# Mutating a minibinder against DNA polymerase III subunit chi

The target is chi, a subunit of the bacterial replication enzyme DNA polymerase III. Its binding site combines helices and loops, offering aromatic side chains, prolines and exposed backbone.

Target sequence: MAEVRFYHLQVQRQEDALPALIAKAVESGKRVLVRLADEGQVARLNEALWTFRPDSFIPHASAKDGHNPEDQPVWLTHQNDNANGAEVLIVGGGAEETFGEEIALCCQMFDGRDNEAVQAARVRWTAYKEAGHAVTYWQQNERGGWDKKG

Starting binder, 71 residues: SLEELLAEKKAIQGTLNQVSITIFKLKKALKDPNISGKDRTEAEAALAEFLKLERKVKRMQLEIIEEIANQ

Computed backbone of the complex, before any changes:
Amino acid sequence: MAEVRFYHLQVQRQEDALPALIAKAVESGKRVLVRLADEGQVARLNEALWTFRPDSFIPHASAKDGHNPEDQPVWLTHQNDNANGAEVLIVGGGAEETFGEEIALCCQMFDGRDNEAVQAARVRWTAYKEAGHAVTYWQQNERGGWDKKG
Amino acid sequence: SLEELLAEKKAIQGTLNQVSITIFKLKKALKDPNISGKDRTEAEAALAEFLKLERKVKRMQLEIIEEIANQ
Repeated sequence: MAEVRFYHLQVQRQEDALPALIAKAVESGKRVLVRLADEGQVARLNEALWTFRPDSFIPHASAKDGHNPEDQPVWLTHQNDNANGAEVLIVGGGAEETFGEEIALCCQMFDGRDNEAVQAARVRWTAYKEAGHAVTYWQQNERGGWDKKG
Repeated sequence: SLEELLAEKKAIQGTLNQVSITIFKLKKALKDPNISGKDRTEAEAALAEFLKLERKVKRMQLEIIEEIANQ
């Protein structure tokens, strides 16, 4: 049993919305795995995280950085493993959304402007609820924050 | 040279990663309800020092990024 949160993008690209979500997840003190659809998305998010805040840094790495994943509070990947032993999984659009029992929280971001992504998210929502997961729905507001809607 | 600047950026970002991991661990330790008063005091002092260091190294990173962009 895990908590599954759906994040409905409205105003931002996911690369622009993910850093704030990752920062919030790291504040819990739990390790975070970020799973993206391909190596290009990983590289772009990695770049964005280096400069997301001018006076602080979200500790993160991907395989191309040459760091050990076991040391990283945030691990960025397009693989479906859990290399940094995370309890929090953040899934970008188009990425593999399955997760093992070690994941306590799974955040799934989808593009609300893409009807196919919305319908796929609805199907997953129903399946997770039937499997007994605690499922919630978050919608991006005009300021780029998140409002819980369900 | 550009090669030297890129090597410096990599070193700075390695340091920033290490400093930020230390900050993450200190913040986690301070959330432990069983932490002793002495350990809390020591962790708070270390956290304050590492937060100052993080800001300094972050400033260095932004400066090297700007210098590279001016090439």

All structures here, and every gain, loss or tie, are computational estimates rather than measurements. Each round is compared with the reference, the best design so far. Residues belong to the binder unless assigned to the target.

## Round 1: K31->M

K31, in helix 1, hydrogen-bonds to the backbone of target E27. Would the K31->M variant bind more weakly than the reference, or more strongly?

More strongly, the prediction says, and it becomes the reference. M31 rests against target S28 and G29, while F24 gains target K30 and R31. A long nonpolar side chain probably suits this helix end.

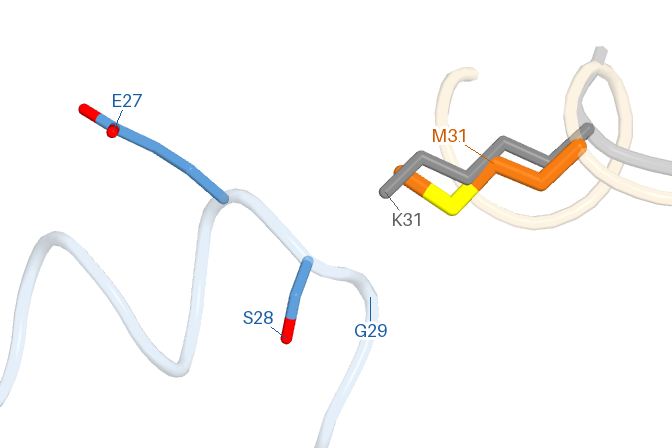
K31->M beside target E27, S28 and G29, with the old side chain gray, the new one orange and target residues blue. In every panel, a dashed line is a polar contact in that particular model; the description keeps to bonds found in a majority of the models.

## Round 2: N17->H

N17, in helix 1, touches target H67 and hydrogen-bonds to target Q72 and the H60 backbone. Would N17->H make a stronger or a weaker candidate?

Neither; it is modelled as equivalent, so N17 stays. Histidine keeps those interactions and adds target F57, perhaps offset by contacts lost at F24 and K58.

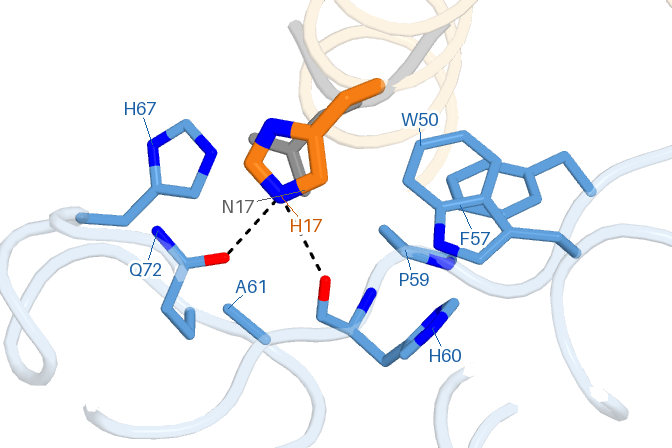
N17->H with target F57, H60, H67 and Q72.

## Round 3: M31->T

M31 lies against target S28 and G29. Is the M31->T variant a poorer binder than the reference?

Yes, it is predicted to be poorer, and M31 stays. Threonine makes no lasting contact, probably because it is too short.

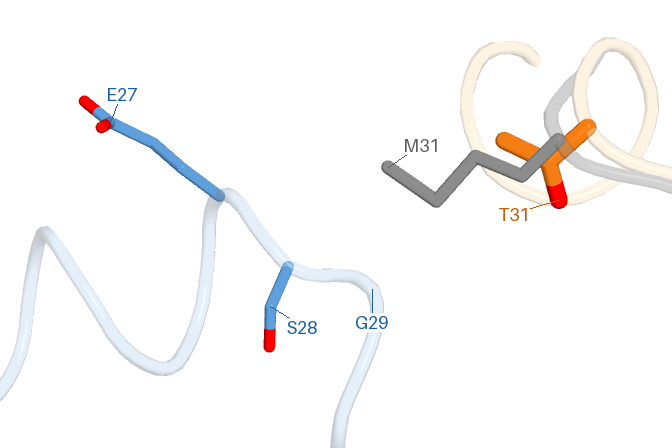
M31->T near target E27, S28 and G29.

## Round 4: L16->I, S20->V and F24->S

Along helix 1, L16 touches target F57, S20 meets target F57 and P59, and F24 covers target V26, G29, K30, R31 and P73. Are these mutations together expected to enhance or reduce affinity?

They are expected to reduce it greatly and are dropped. No reliable bound arrangement emerges. Losing the aromatic ring or crowding position 20 could be responsible, but the effects cannot be separated.

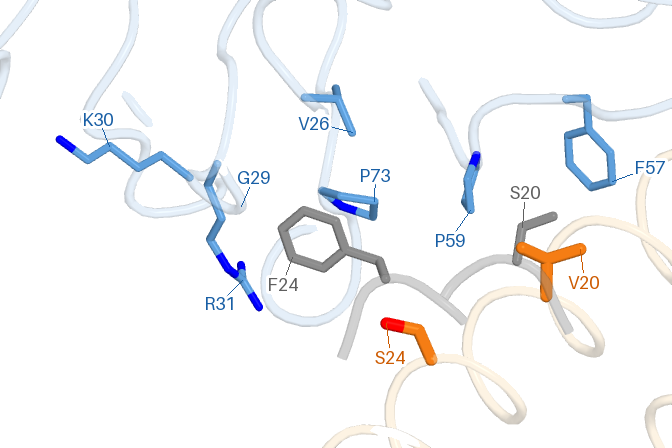
F24->S and S20->V with target V26, R31, F57, P59 and P73.

## Round 5: I65->L

I65, in helix 2, only grazes target T51. Does I65->L favour or disfavour binding?

It is computed to do neither, so I65 stays. Leucine also just brushes T51, suggesting that this position contributes little.

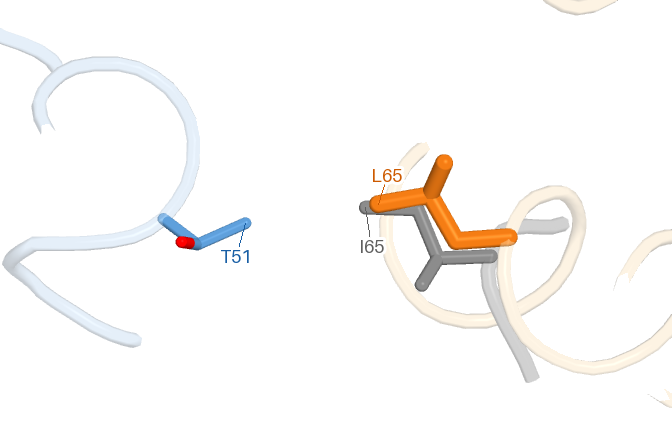
I65->L beside target T51.

## Round 6: Q61->L

Q61, in helix 2, hydrogen-bonds to the backbone of target W50. Would the Q61->L variant bind more weakly or more strongly?

Probably neither; predicted binding is roughly equal, and the reference stands. Leucine trades the hydrogen bond for nonpolar contact with W50, apparently an even exchange, while contacts shift at E54 and K58.

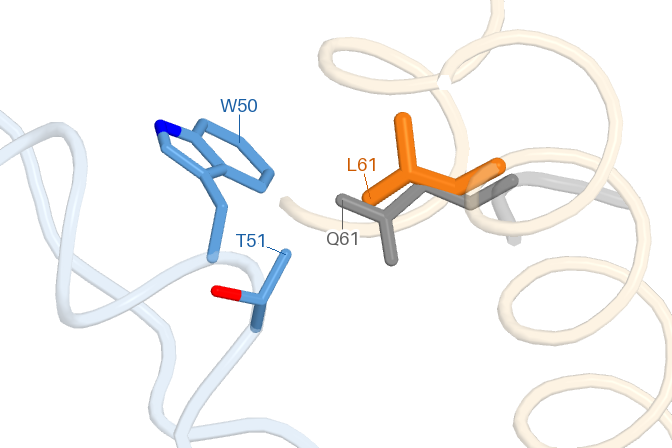
Q61->L with target W50 and T51.

## Round 7: S20->G

S20 sits against target F57 and P59. Would S20->G make a stronger or a weaker candidate?

Stronger, it seems from the prediction, and G20 is carried forward. Glycine scarcely reaches either residue, while I21 gains target D71. Removing the side chain may let helix 1 settle closer.

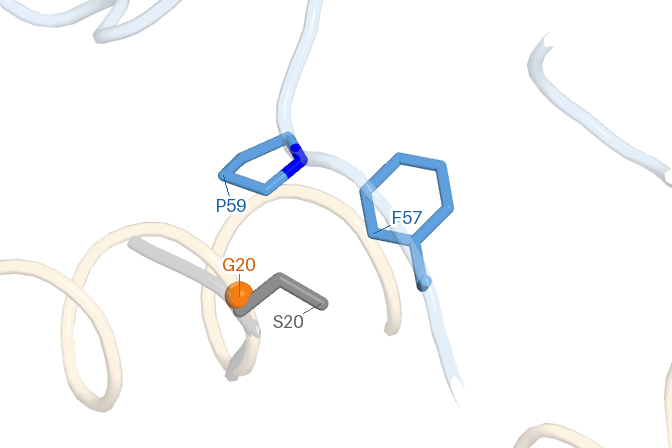
S20->G facing target F57 and P59.

## Round 8: I23->V

I23, in helix 1, has no persistent target contact. Is the I23->V variant a poorer binder?

No, it is predicted to be equivalent, and I23 stays. Valine likewise makes no lasting contact, which may explain the tie, although E54 loses its hold on target S56 and F57.

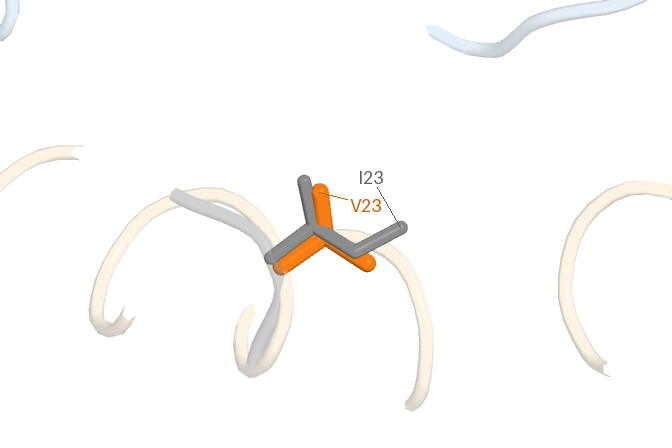
I23->V, with no target residue close enough to draw.

## Round 9: F24->N, E54->Y and R55->M

F24 spans the target patch around V26 and P73. In helix 2, E54 touches target S56 and hydrogen-bonds to the F57 backbone, while R55 grazes target D55. Is this trio expected to enhance or reduce affinity?

It is expected to reduce it and is set aside. N24 retains only target P73. Y54 bonds to the backbone of target S56 and touches F57, and M55 meets target D55. The lost phenylalanine packing plausibly outweighs these contacts, though no mutation is isolated.

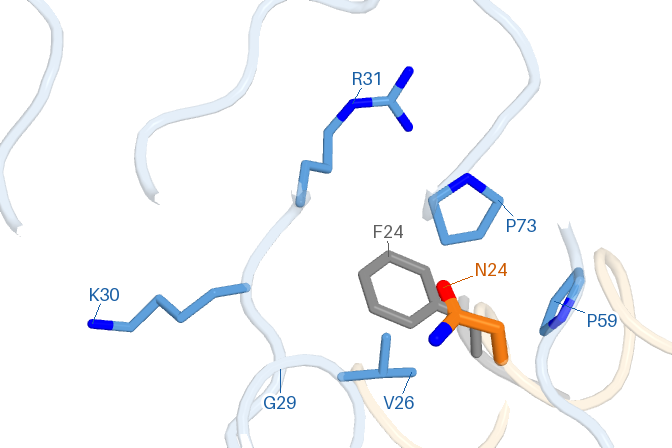
F24->N with target V26, G29, K30, R31 and P73.

## Round 10: Q13->M, K28->A and M31->E

In helix 1, Q13 touches target W50, K28 hydrogen-bonds to the backbone of target G29, and M31 meets target S28 and G29. Does this combination favour or disfavour binding?

It disfavours predicted binding and is not kept. M13 still touches W50, but A28 and E31 make no stable contacts, the likely source of the loss.

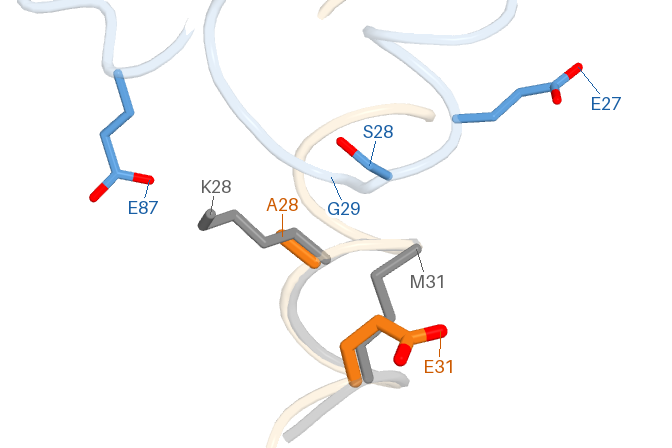
M31->E and K28->A near target E27, S28, G29 and E87.

## Round 11: N17->H, E54->Q and Q61->L

N17 engages target H60, H67 and Q72, E54 meets target S56 and F57, and Q61 bonds to the backbone of target W50. Would the combined variant bind more weakly or more strongly?

More strongly, by the prediction, and all three mutations enter the reference. H17 keeps target H67 and Q72, Q54 lies against target F57, and L61 against target W50. K58 adds target T51 and backbone hydrogen bonds to F52 and S56, while leaving P54 and D55.

Better seating of K58 may explain the gain. N17->H and Q61->L are each neutral on an earlier reference, but E54->Q is untested alone, so the credit belongs to the combination.

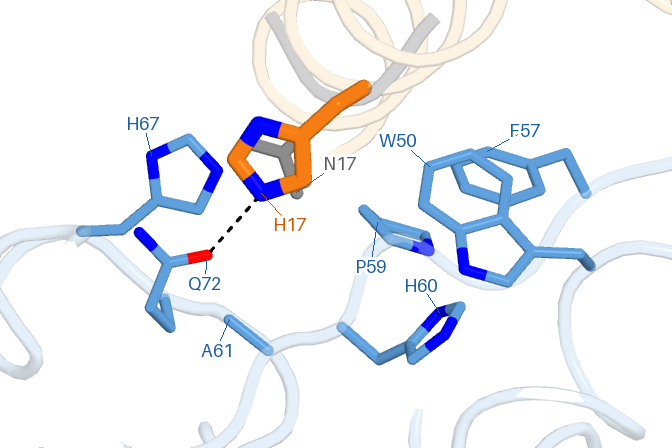
N17->H among target W50, H60, H67 and Q72.

## Round 12: Q13->M

Q13 leans on target W50. Would Q13->M alone make a stronger or a weaker candidate?

Neither; it is modelled as equivalent, and Q13 stays. Methionine also meets W50, suggesting that either long side chain serves. Elsewhere, Q54 and R55 gain contacts while K9 loses its salt bridge to target E47.

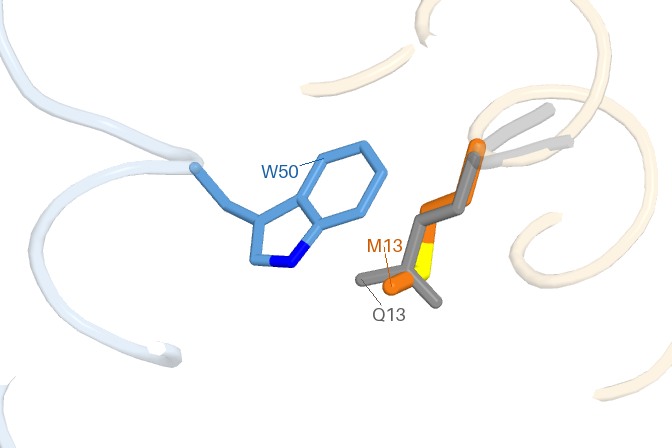
Q13->M beside target W50.

## Round 13: R55->M

R55 only brushes target D55. Is the R55->M variant a poorer binder?

No, its computed binding is equivalent, and R55 stays. Methionine's contact is just as marginal, so the positive charge seems to matter little.

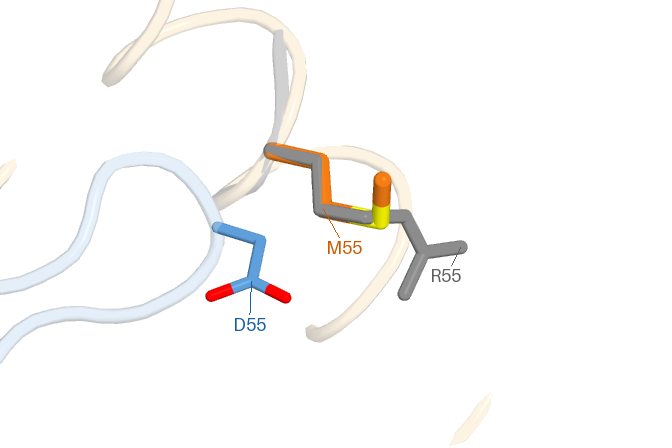
R55->M beside target D55.

## Round 14: G20->M

G20 lightly touches target F57 and P59. Is G20->M expected to enhance or reduce affinity?

It is expected to reduce it sharply, so G20 stays. Methionine presses on target F57, I58 and P59. Target F57 now meets I23 and F24 instead of L16 and Q54, suggesting that the bulk forces a less favourable fit despite the new contacts.

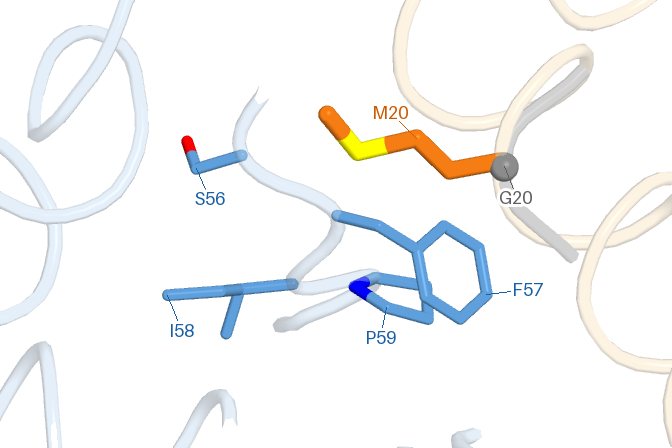
G20->M with target S56, F57, I58 and P59.

## Round 15: G20->D

G20 again starts in faint contact with target F57 and P59. Does G20->D favour or disfavour binding?

It is predicted to disfavour binding and is dropped. Aspartate contacts both residues, but L16 and Q54 lose target F57, and K58 loses its bond to target W50. Both size and charge probably suit this nonpolar spot poorly.

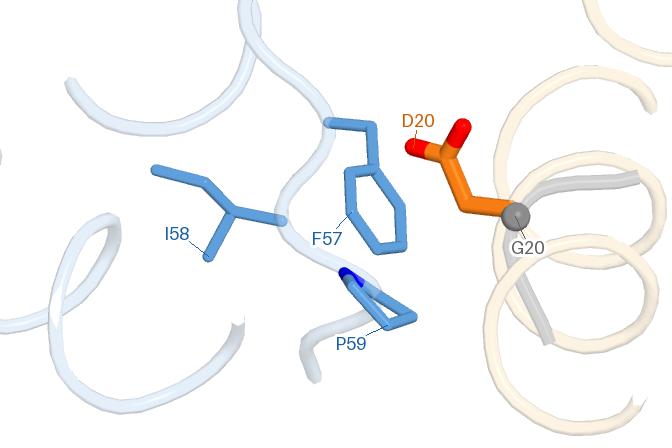
G20->D with target F57, I58 and P59.

## Round 16: K28->R

In this reference, K28 only skims target G29. Would the K28->R variant bind more weakly or more strongly?

Probably neither; the prediction is roughly equal, and K28 stays. Arginine hydrogen-bonds to the backbone of target G29 and forms a salt bridge with target E87. These added contacts do not explain the tie.

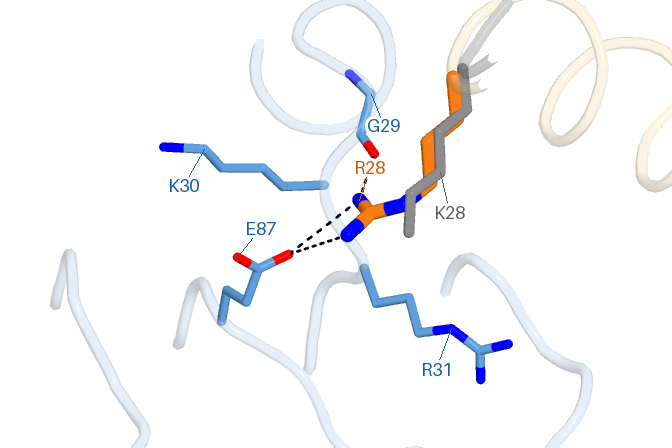
K28->R near target G29, K30, R31 and E87.

## Round 17: Q13->S, I21->S and K58->N

Q13 touches target W50, and I21 target P73. K58 meets target T51 and hydrogen-bonds to the target backbone at W50, F52, R53 and S56. Would these mutations make a stronger or a weaker candidate?

Far weaker, as modelled, and the reference stands. The binder cannot be placed reliably. Shortening K58 probably breaks its hydrogen-bond network, though either serine could also contribute.

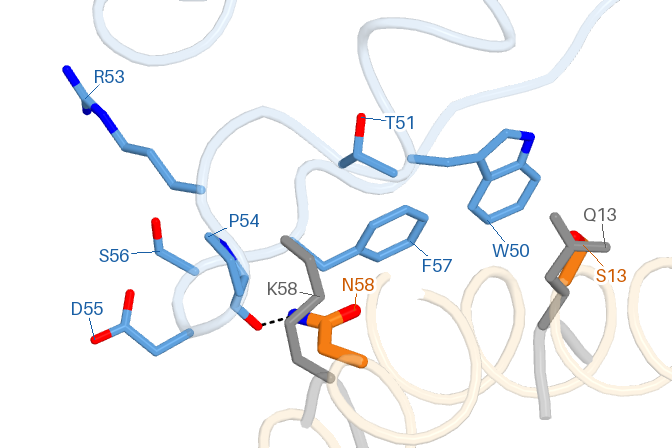
K58->N and Q13->S with target W50, T51, R53 and S56.

## The resulting design

The best design is that of round 11, carrying N17->H, S20->G, K31->M, E54->Q and Q61->L. It ranks far above the start, with a confidently predicted interface.

Final sequence: SLEELLAEKKAIQGTLHQVGITIFKLKKALMDPNISGKDRTEAEAALAEFLKLQRKVKRMLLEIIEEIANQ

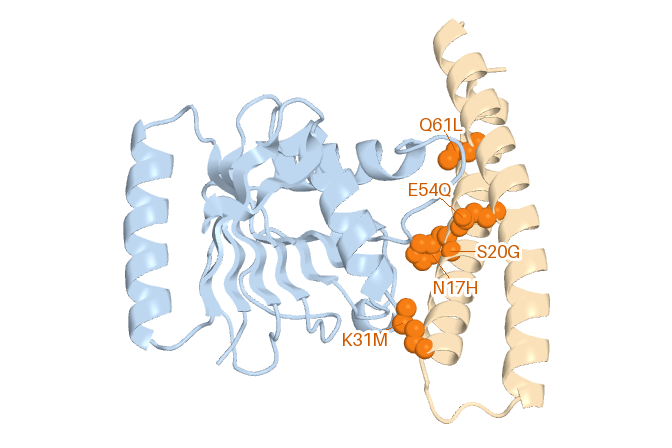
The final complex, with the target pale blue, the binder pale orange and side chains that differ from the start as orange spheres.

## What this target wants from a binder

On helix 1, the predictions favour glycine at position 20, facing target F57 and P59, and methionine at 31, reaching target S28 and G29. They also support an aromatic F24 across the target patch at V26 and P73, and a long, hydrogen-bonding K58 on helix 2, although both are changed only in combinations.

Around these, L16, Q54 and L61 cover target W50 and F57, I21 meets target P73, and L62 meets target T51 and P54. Position 17 takes histidine or asparagine to bond with target Q72, and position 13 accepts glutamine or methionine. Positions 23, 28, 55 and 65 tolerate the single mutations tried.

The predictions argue against bulk or negative charge at 20, a short side chain at 31, and combinations that shrink F24 or K58. Extra contacts alone do not ensure better predicted binding.